# Side-chain preferences of a nanobody designed against a bacterial solute-binding protein

The target was an extracellular solute-binding protein from Pseudomonadota, possibly a single domain of it.

Target sequence: MPEAITPNWLGVDVYSTVLAYRADKFKDNGPKSWADFWDVKKFPGRRCLRRSPLDTLEQALLADGVPLDKLYPLDVDRAFKSLDKIKPHINIWWTSGAQAMQAIQSGDVDMISTWNGRAQAAKDGGAPVTIVWNQGLYSIEGWGIPKGTPRADAAKQFVRFCADAKRQALLTRTLAYGPTNKKAFETISKERATLLPTAPDNIRDMKLPSPQWWEANRQKVTERFNSWIIS

Starting binder, a 119-residue nanobody: QVKLQESGGGLVQPGESLTLSCAVSVRLFSFHRLGWYRQAPGKQREMVASITIIGITNYLDSVKGRFTVSRDNTKNTVKLQMNSLKPEDTAIYYCNARFRDPGDYDDYWGQGTQVTVSS

Predicted structure:
Amino acid sequence: MPEAITPNWLGVDVYSTVLAYRADKFKDNGPKSWADFWDVKKFPGRRCLRRSPLDTLEQALLADGVPLDKLYPLDVDRAFKSLDKIKPHINIWWTSGAQAMQAIQSGDVDMISTWNGRAQAAKDGGAPVTIVWNQGLYSIEGWGIPKGTPRADAAKQFVRFCADAKRQALLTRTLAYGPTNKKAFETISKERATLLPTAPDNIRDMKLPSPQWWEANRQKVTERFNSWIIS
Amino acid sequence: QVKLQESGGGLVQPGESLTLSCAVSVRLFSFHRLGWYRQAPGKQREMVASITIIGITNYLDSVKGRFTVSRDNTKNTVKLQMNSLKPEDTAIYYCNARFRDPGDYDDYWGQGTQVTVSS
Repeated sequence: MPEAITPNWLGVDVYSTVLAYRADKFKDNGPKSWADFWDVKKFPGRRCLRRSPLDTLEQALLADGVPLDKLYPLDVDRAFKSLDKIKPHINIWWTSGAQAMQAIQSGDVDMISTWNGRAQAAKDGGAPVTIVWNQGLYSIEGWGIPKGTPRADAAKQFVRFCADAKRQALLTRTLAYGPTNKKAFETISKERATLLPTAPDNIRDMKLPSPQWWEANRQKVTERFNSWIIS
Repeated sequence: QVKLQESGGGLVQPGESLTLSCAVSVRLFSFHRLGWYRQAPGKQREMVASITIIGITNYLDSVKGRFTVSRDNTKNTVKLQMNSLKPEDTAIYYCNARFRDPGDYDDYWGQGTQVTVSS
């Protein structure tokens, strides 16, 4: 199609926060859940988490046995109690994607919570990194609604549809590209599509964080996390 | 670690062509935007051409119609075809890749390659 895709429609980025581990340490027997990641006796090694409550509280609750479909509303007190258990065993609290990638790529850590693109980039650079999609947390960022567009209501409905976790399989077909990006979609190879968090096999085992819960709670939870991380 | 390596610079006469190439150590799909910047002596670095993961291009006005940016996802390379070169195109050209991080853009730069168009 000769029609150009506007930057506002291409501003929808789909990413995920995943567990990844060094295969030269664990081979095929690395941690496969956040409960495994919290189990320092079964899975000894250097650990890395993001220095942010986003995704980290969910991971702490999953590690404490909260089922994926029962995460929200987050039990914040329970999440911090779970974080207290792992905190002495975290070697790096990363603050940038470059730091996360370097930590797992260099072998400074053996297992990590990271954005899938950073784990894949470390693997592309030759590091023996295994990505674990199980209990991954996917997000849709940069979703924009063109200013003054007569389609603002439809775009808002699409964002709300994407937030419904029961629509995970349908998200693969409708995410990221909209009706004006047909040519761009056709240029993405099938091989690259299977490496995306939206791939059917990958997204099936993942959770979309509740944007409503985080909108209402982000500031207070972030203040608590920032105090907690330095105590 | 993301590494970018430019090649293809050199000395040419006005009206001639050059092809710059940038080898990237990770898959190009990892980047929101790839492109080329240039910096002439005494001037600020300016964007010359960019290309997104889906192939949308943008060009500095003074190079439109003369320069073409392209990407080869299988070879992990980004190219800049520079036609009808003028003395004012003389600069160090830098490959740039902007990583797809949520809520932030992490930029990677090459070391640069000199393009000189004799006056």

The site spanned a helical surface bearing the target's Arg118, Ala121 and Asp124, the strand residues Tyr15 and Trp115, and a flank around Arg192. Nanobody residues are numbered sequentially, not by an antibody scheme. All structures and binding effects described here were computed, and however reasonable they look, none was measured. At each step, a script applied swaps to the best binder so far, termed the reference.

(1) The first step, p.Phe29Tyr/p.Ile56Glu, altered a CDR1 ring lying against the target's Arg192 and Leu196, and a CDR2 side chain touching its Ile5. The pair was predicted to be beneficial and became the reference. In a shifted pose, Tyr29 met the target's Arg173, Thr174 and Arg192, while Glu56 had no stable partner. A hydroxylated ring may suit these polar neighbours, although neither swap was tested alone.

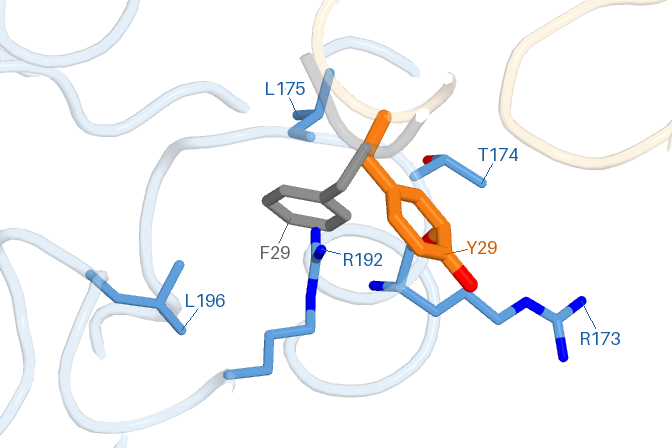
The p.Phe29Tyr swap near the target's Arg173, Thr174 and Arg192, with the old side chain gray, the new one orange and target residues blue. Here and below, any dashes link polar atoms that lie close in one sampled model; the text goes by what most predictions agree on, which may be fewer bonds.

(2) In CDR1, p.Val26Asn replaced a valine resting on the target's Ala121 and Asp124. The predicted effect was neutral, and the reference stood. Asn26 formed a hydrogen bond to the backbone of Ala121, which perhaps just compensated for the lost nonpolar contact.

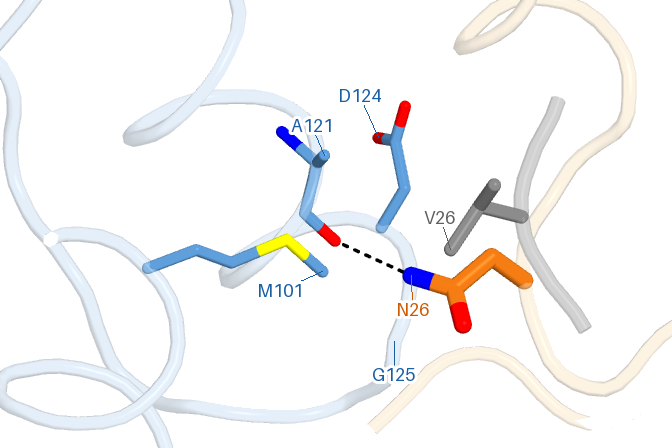
The p.Val26Asn swap beside the target's Ala121 and Asp124.

(3) Next came p.Ile53Val/p.Phe99Leu/p.Gly103His/p.Tyr108Gln. Ile53 in CDR2 had contacted the target's Thr174 and Leu175. In CDR3, Phe99 had covered its Gly117, Arg118 and Ala121, Gly103 had grazed Glu141, and Tyr108 had hydrogen-bonded to Arg118. The set was predicted to be severely deleterious and was discarded. No reliable complex emerged, so losing the broad Phe99 ring was only one possible cause.

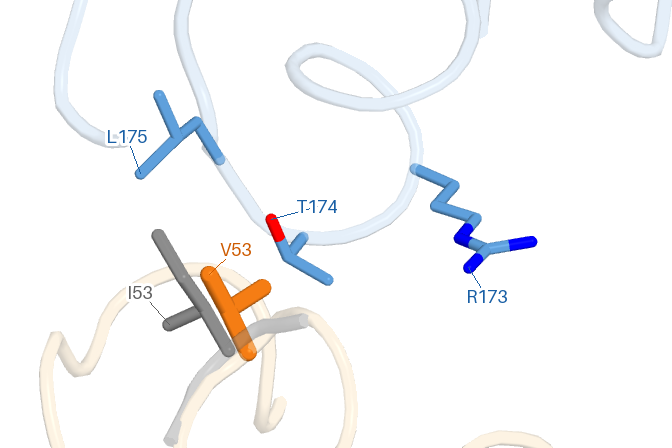
The p.Ile53Val swap, overlaid on the earlier pose, near the target's Thr174 and Leu175.

(4) With p.Phe31Tyr/p.Phe99Tyr, two rings gained hydroxyls: one in CDR1 that brushed the target's Thr174, and the one over its Gly117, Arg118 and Ala121. This was predicted to be very harmful and was dropped. The binder could not be placed with confidence. A snug site around position 99 might have left no room for a hydroxyl, but Tyr31 could also have been responsible.

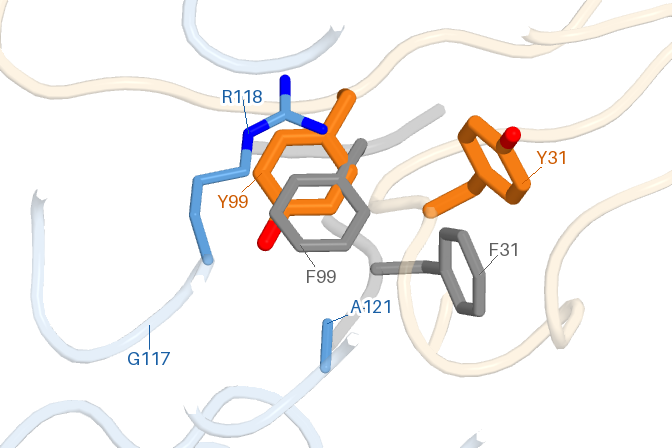
The p.Phe31Tyr/p.Phe99Tyr swaps, with the target's Gly117, Arg118 and Ala121.

(5) The single swap p.Ile54Ala shortened a CDR2 residue in marginal contact with the target's Leu10 and Leu170. It was predicted to be harmless but offered no gain, leaving the reference unchanged. The pose moved, Ala54 made no lasting contact, and the binder's Gly103 gained a backbone hydrogen bond to the target's Glu141. The isoleucine had apparently contributed little.

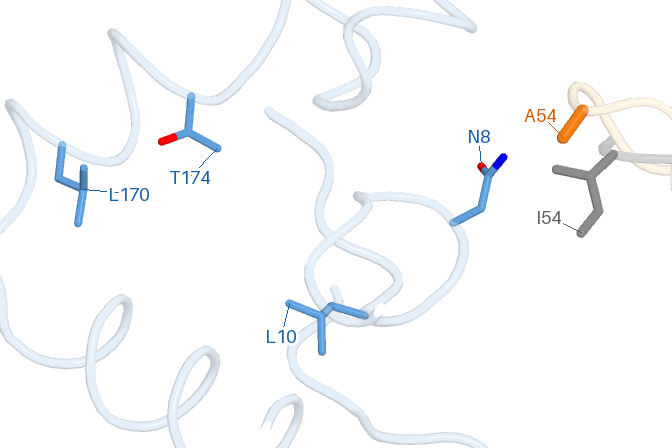
The p.Ile54Ala swap near the target's Leu10 and Leu170.

(6) That truncation recurred within p.Arg27Lys/p.Ser30Asp/p.Ile54Ala/p.Asp104Glu. In CDR1, Arg27 had held the target's Asp124 through a salt bridge, a backbone hydrogen bond and close contact, and Ser30 had skimmed Ala121 and Asp124. Ile54 was peripheral as before, and Asp104 in CDR3 had no steady partner. Together the swaps were predicted to be helpful, and all were carried forward. Asp30 settled against Ala121 and Asp124 and formed a salt bridge with the target's Arg192, which may have outweighed the like charge of Asp124. Lys27 merely leaned on Asp124, Ala54 grazed Gly178 and Pro179, and Glu104 stayed free, while the binder's Val26 lost contact with Ala121.

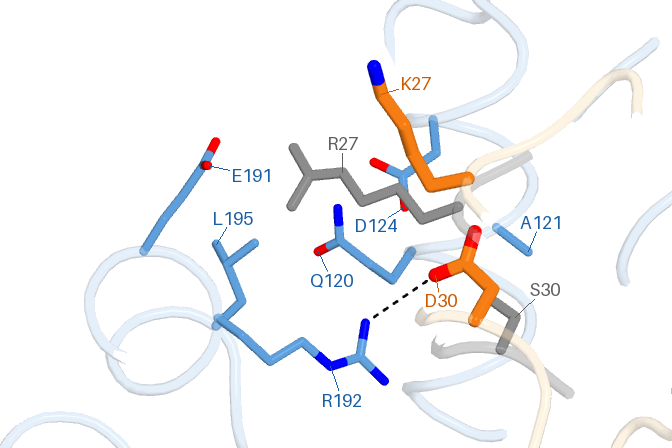
The p.Arg27Lys/p.Ser30Asp swaps near the target's Ala121, Asp124 and Arg192.

(7) In p.Tyr29Phe/p.Ala54Leu/p.Phe99Tyr/p.Gly103Asp, the outgoing Tyr29 had lain against the target's Ile188 and Arg192, and Ala54 at the edge of Gly178 and Pro179. Phe99 had still covered Gly117, Arg118 and Ala121, and the Gly103 backbone had bonded to Glu141. A strongly deleterious effect was predicted, and the reference was retained. Again no credible pose was found. Tyr99 was shared with step 4, though an aspartate beside the acidic Glu141 was another plausible liability.

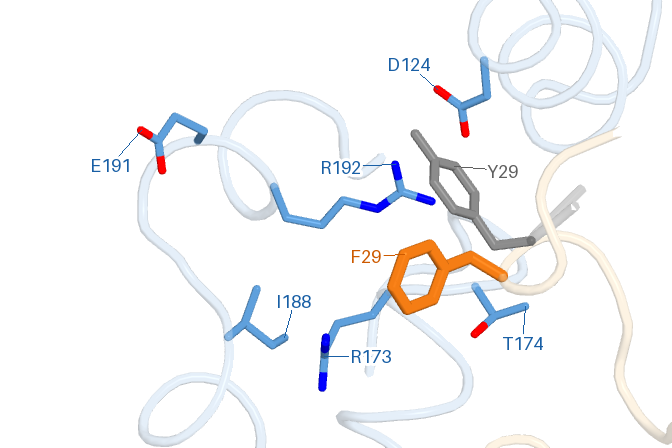
The p.Tyr29Phe swap near the target's Ile188 and Arg192.

(8) The step p.Lys27Phe/p.Tyr29Trp/p.Ile53Thr/p.Gly55Gln changed the CDR1 residues touching the target's Asp124 (Lys27) and Ile188 and Arg192 (Tyr29). It also replaced CDR2 residues loosely adjoining Leu175 and Phe185 (Ile53) and Thr180 (Gly55). It was predicted to be harmful and was not adopted. In the altered pose, Phe27 touched Asp124 and made a backbone hydrogen bond to it, Trp29 exchanged Arg192 for Leu196, Thr53 disengaged, and Gln55 brushed Asn181 and Ala184. Losing both the positive charge near Asp124 and the ring contact with Arg192 may have mattered.

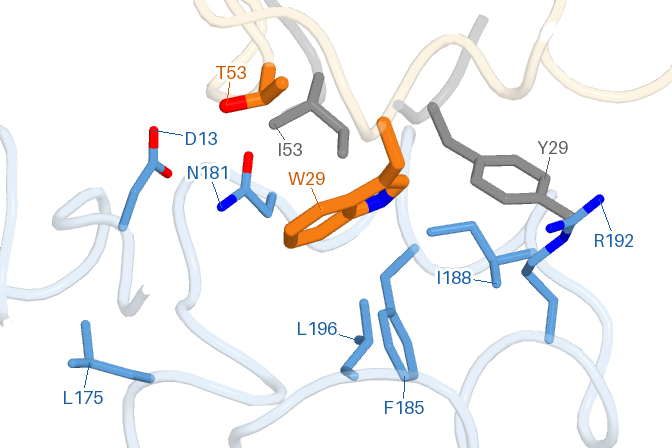
The p.Tyr29Trp/p.Ile53Thr swaps near the target's Leu175, Ile188, Arg192 and Leu196.

(9) The swap p.Val26Asn was then repeated, with the valine now resting on the target's Gly125. This time it was predicted to be highly beneficial, giving a new reference. Asn26 again bonded to the Ala121 backbone, while the binder's Val2 lost contact with the target's Met101. Because the valine had already left Ala121, the bond may have cost less than in step 2, although the contacts did not fully explain so large a gain.

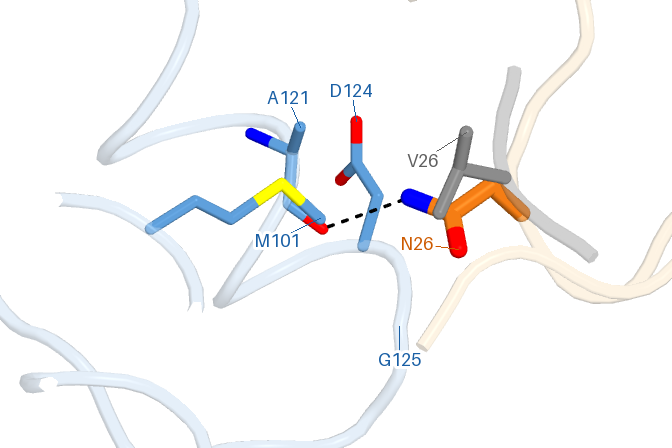
The p.Val26Asn swap among the target's Ala121, Asp124 and Gly125.

(10) By itself, p.Asp30Gly removed the side chain that touched the target's Ala121 and Asp124 and paired with Arg192. The removal was predicted to be very harmful, so Asp30 stayed. Gly30 made only a backbone-to-backbone hydrogen bond with the target's Thr174. The aspartate's contacts were evidently worth more than relief from charge repulsion, and glycine may also have loosened the loop.

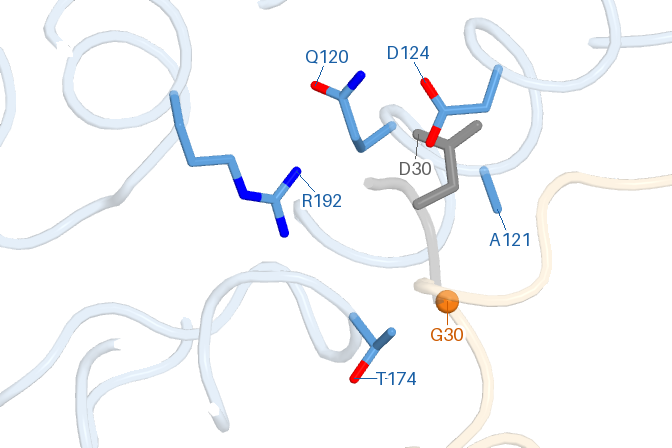
The p.Asp30Gly swap near the target's Asp124, Thr174 and Arg192.

(11) The pair p.Glu56Tyr/p.Arg100Thr replaced an unengaged CDR2 glutamate and a CDR3 arginine that formed salt bridges with the target's Asp13 and Glu141. Predicted to be deleterious, it was set aside. The pose shifted, and neither new residue found a steady partner. The likeliest cause was the loss of a long, positive side chain between two carboxylates.

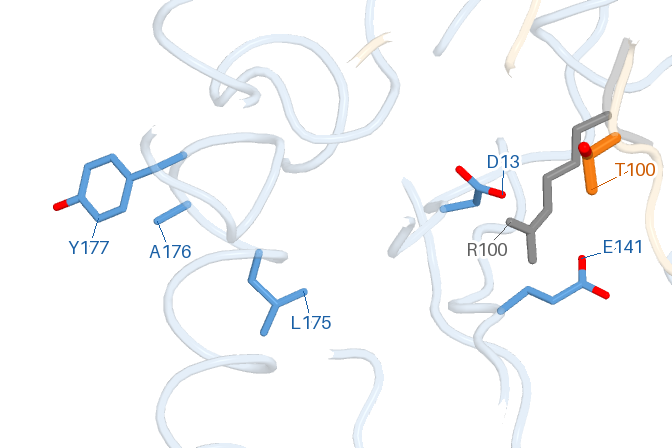
The p.Arg100Thr swap beside the target's Asp13 and Glu141.

(12) Larger rings arrived with p.Asp30Trp/p.Ile53Phe, replacing the aspartate by the target's Ala121, Asp124 and Arg192 and an isoleucine just reaching Tyr177. The predicted effect was severely harmful, and the reference held. Trp30 contacted Met101, Ala121 and Asp124, Phe53 met Leu171 and Thr174, and the binder's Arg100 engaged Tyr177. However, the binder had moved, losing the Asn26 hydrogen bond and the Lys27–Asp124 and Phe99–Gly117 contacts. The added bulk probably displaced CDR1 and, as in step 10, position 30 no longer paired with Arg192.

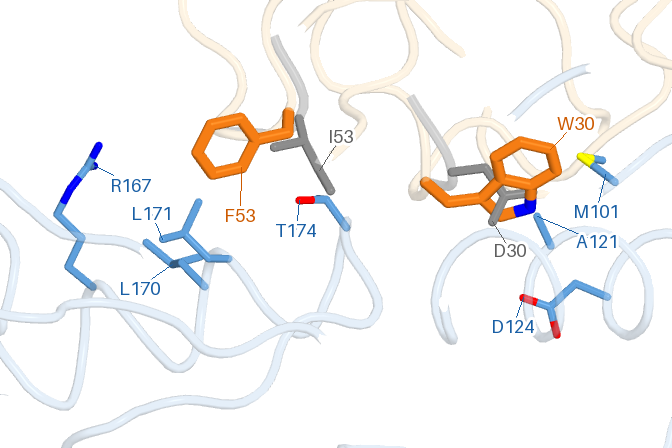
The p.Asp30Trp/p.Ile53Phe swaps, with the old binder overlaid on the new pose, near the target's Met101, Asp124, Leu171 and Thr174.

(13) CDR3 was rewritten by p.Phe99Ala/p.Arg100Lys/p.Pro102Glu/p.Glu104Asp. Phe99 had covered the target's Gly117, Arg118 and Ala121, Arg100 had bridged Asp13 and Glu141, Pro102 had nestled against Tyr15 and Trp115, and Glu104 had grazed Glu141. The combination was predicted to be highly deleterious and was rejected. It yielded no dependable pose, plausibly because two nonpolar anchors vanished together and a charge was introduced beside aromatic rings.

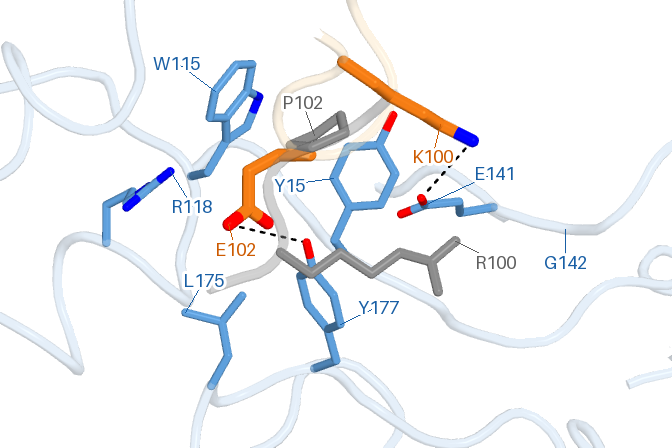
The p.Arg100Lys/p.Pro102Glu swaps near the target's Tyr15, Trp115 and Glu141.

(14) The step p.Asp106Glu/p.Tyr108Ile changed two CDR3 partners of the target's Arg118, held by a salt bridge and a hydrogen bond respectively. It was predicted to be helpful, and both swaps were kept. The longer Glu106 preserved the salt bridge and also reached the target's Ala98, whereas Ile108 made no stable contact. The binder's Phe99 traded Gly117 for Met101. These new contacts may have more than repaid the lost hydrogen bond.

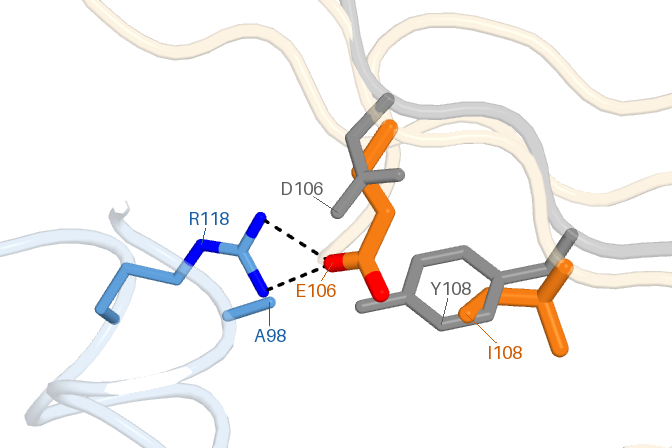
The p.Asp106Glu/p.Tyr108Ile swaps with the target's Ala98 and Arg118.

The best design combined the swaps of steps 1, 6, 9 and 14. It had a confidently modelled interface and was predicted to bind far better than the starting nanobody.

Final sequence: QVKLQESGGGLVQPGESLTLSCAVSNKLYDFHRLGWYRQAPGKQREMVASITIAGETNYLDSVKGRFTVSRDNTKNTVKLQMNSLKPEDTAIYYCNARFRDPGEYEDIWGQGTQVTVSS

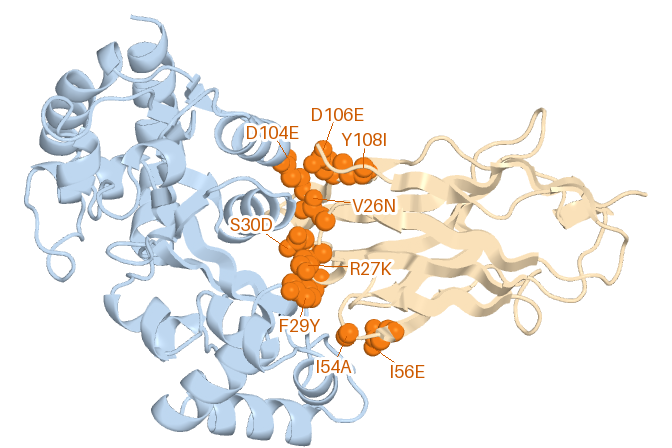
The final complex, with the target pale blue, the binder pale orange and side chains differing from the start as orange spheres.

In CDR3, the predictions favored Phe99 against the target's Met101, Arg118 and Ala121, a long cation at position 100 between Asp13 and Glu141, and Pro102 against Tyr15 and Trp115. Acidic residues at 101 and 106 paired with Arg118. In CDR1, they favored Asn26 bonded to the Ala121 backbone, given suitable neighbours, along with a basic residue at 27 near Asp124 and Tyr29 against Arg192. Aspartate was preferred at 30, although its salt bridge to Arg192 was absent from the final model. Positions 54, 56 and 108 appeared less demanding. The predictions argued against glycine or great bulk at 30, loss of the charge at 100, and replacement of Phe99, though only the glycine was tested alone.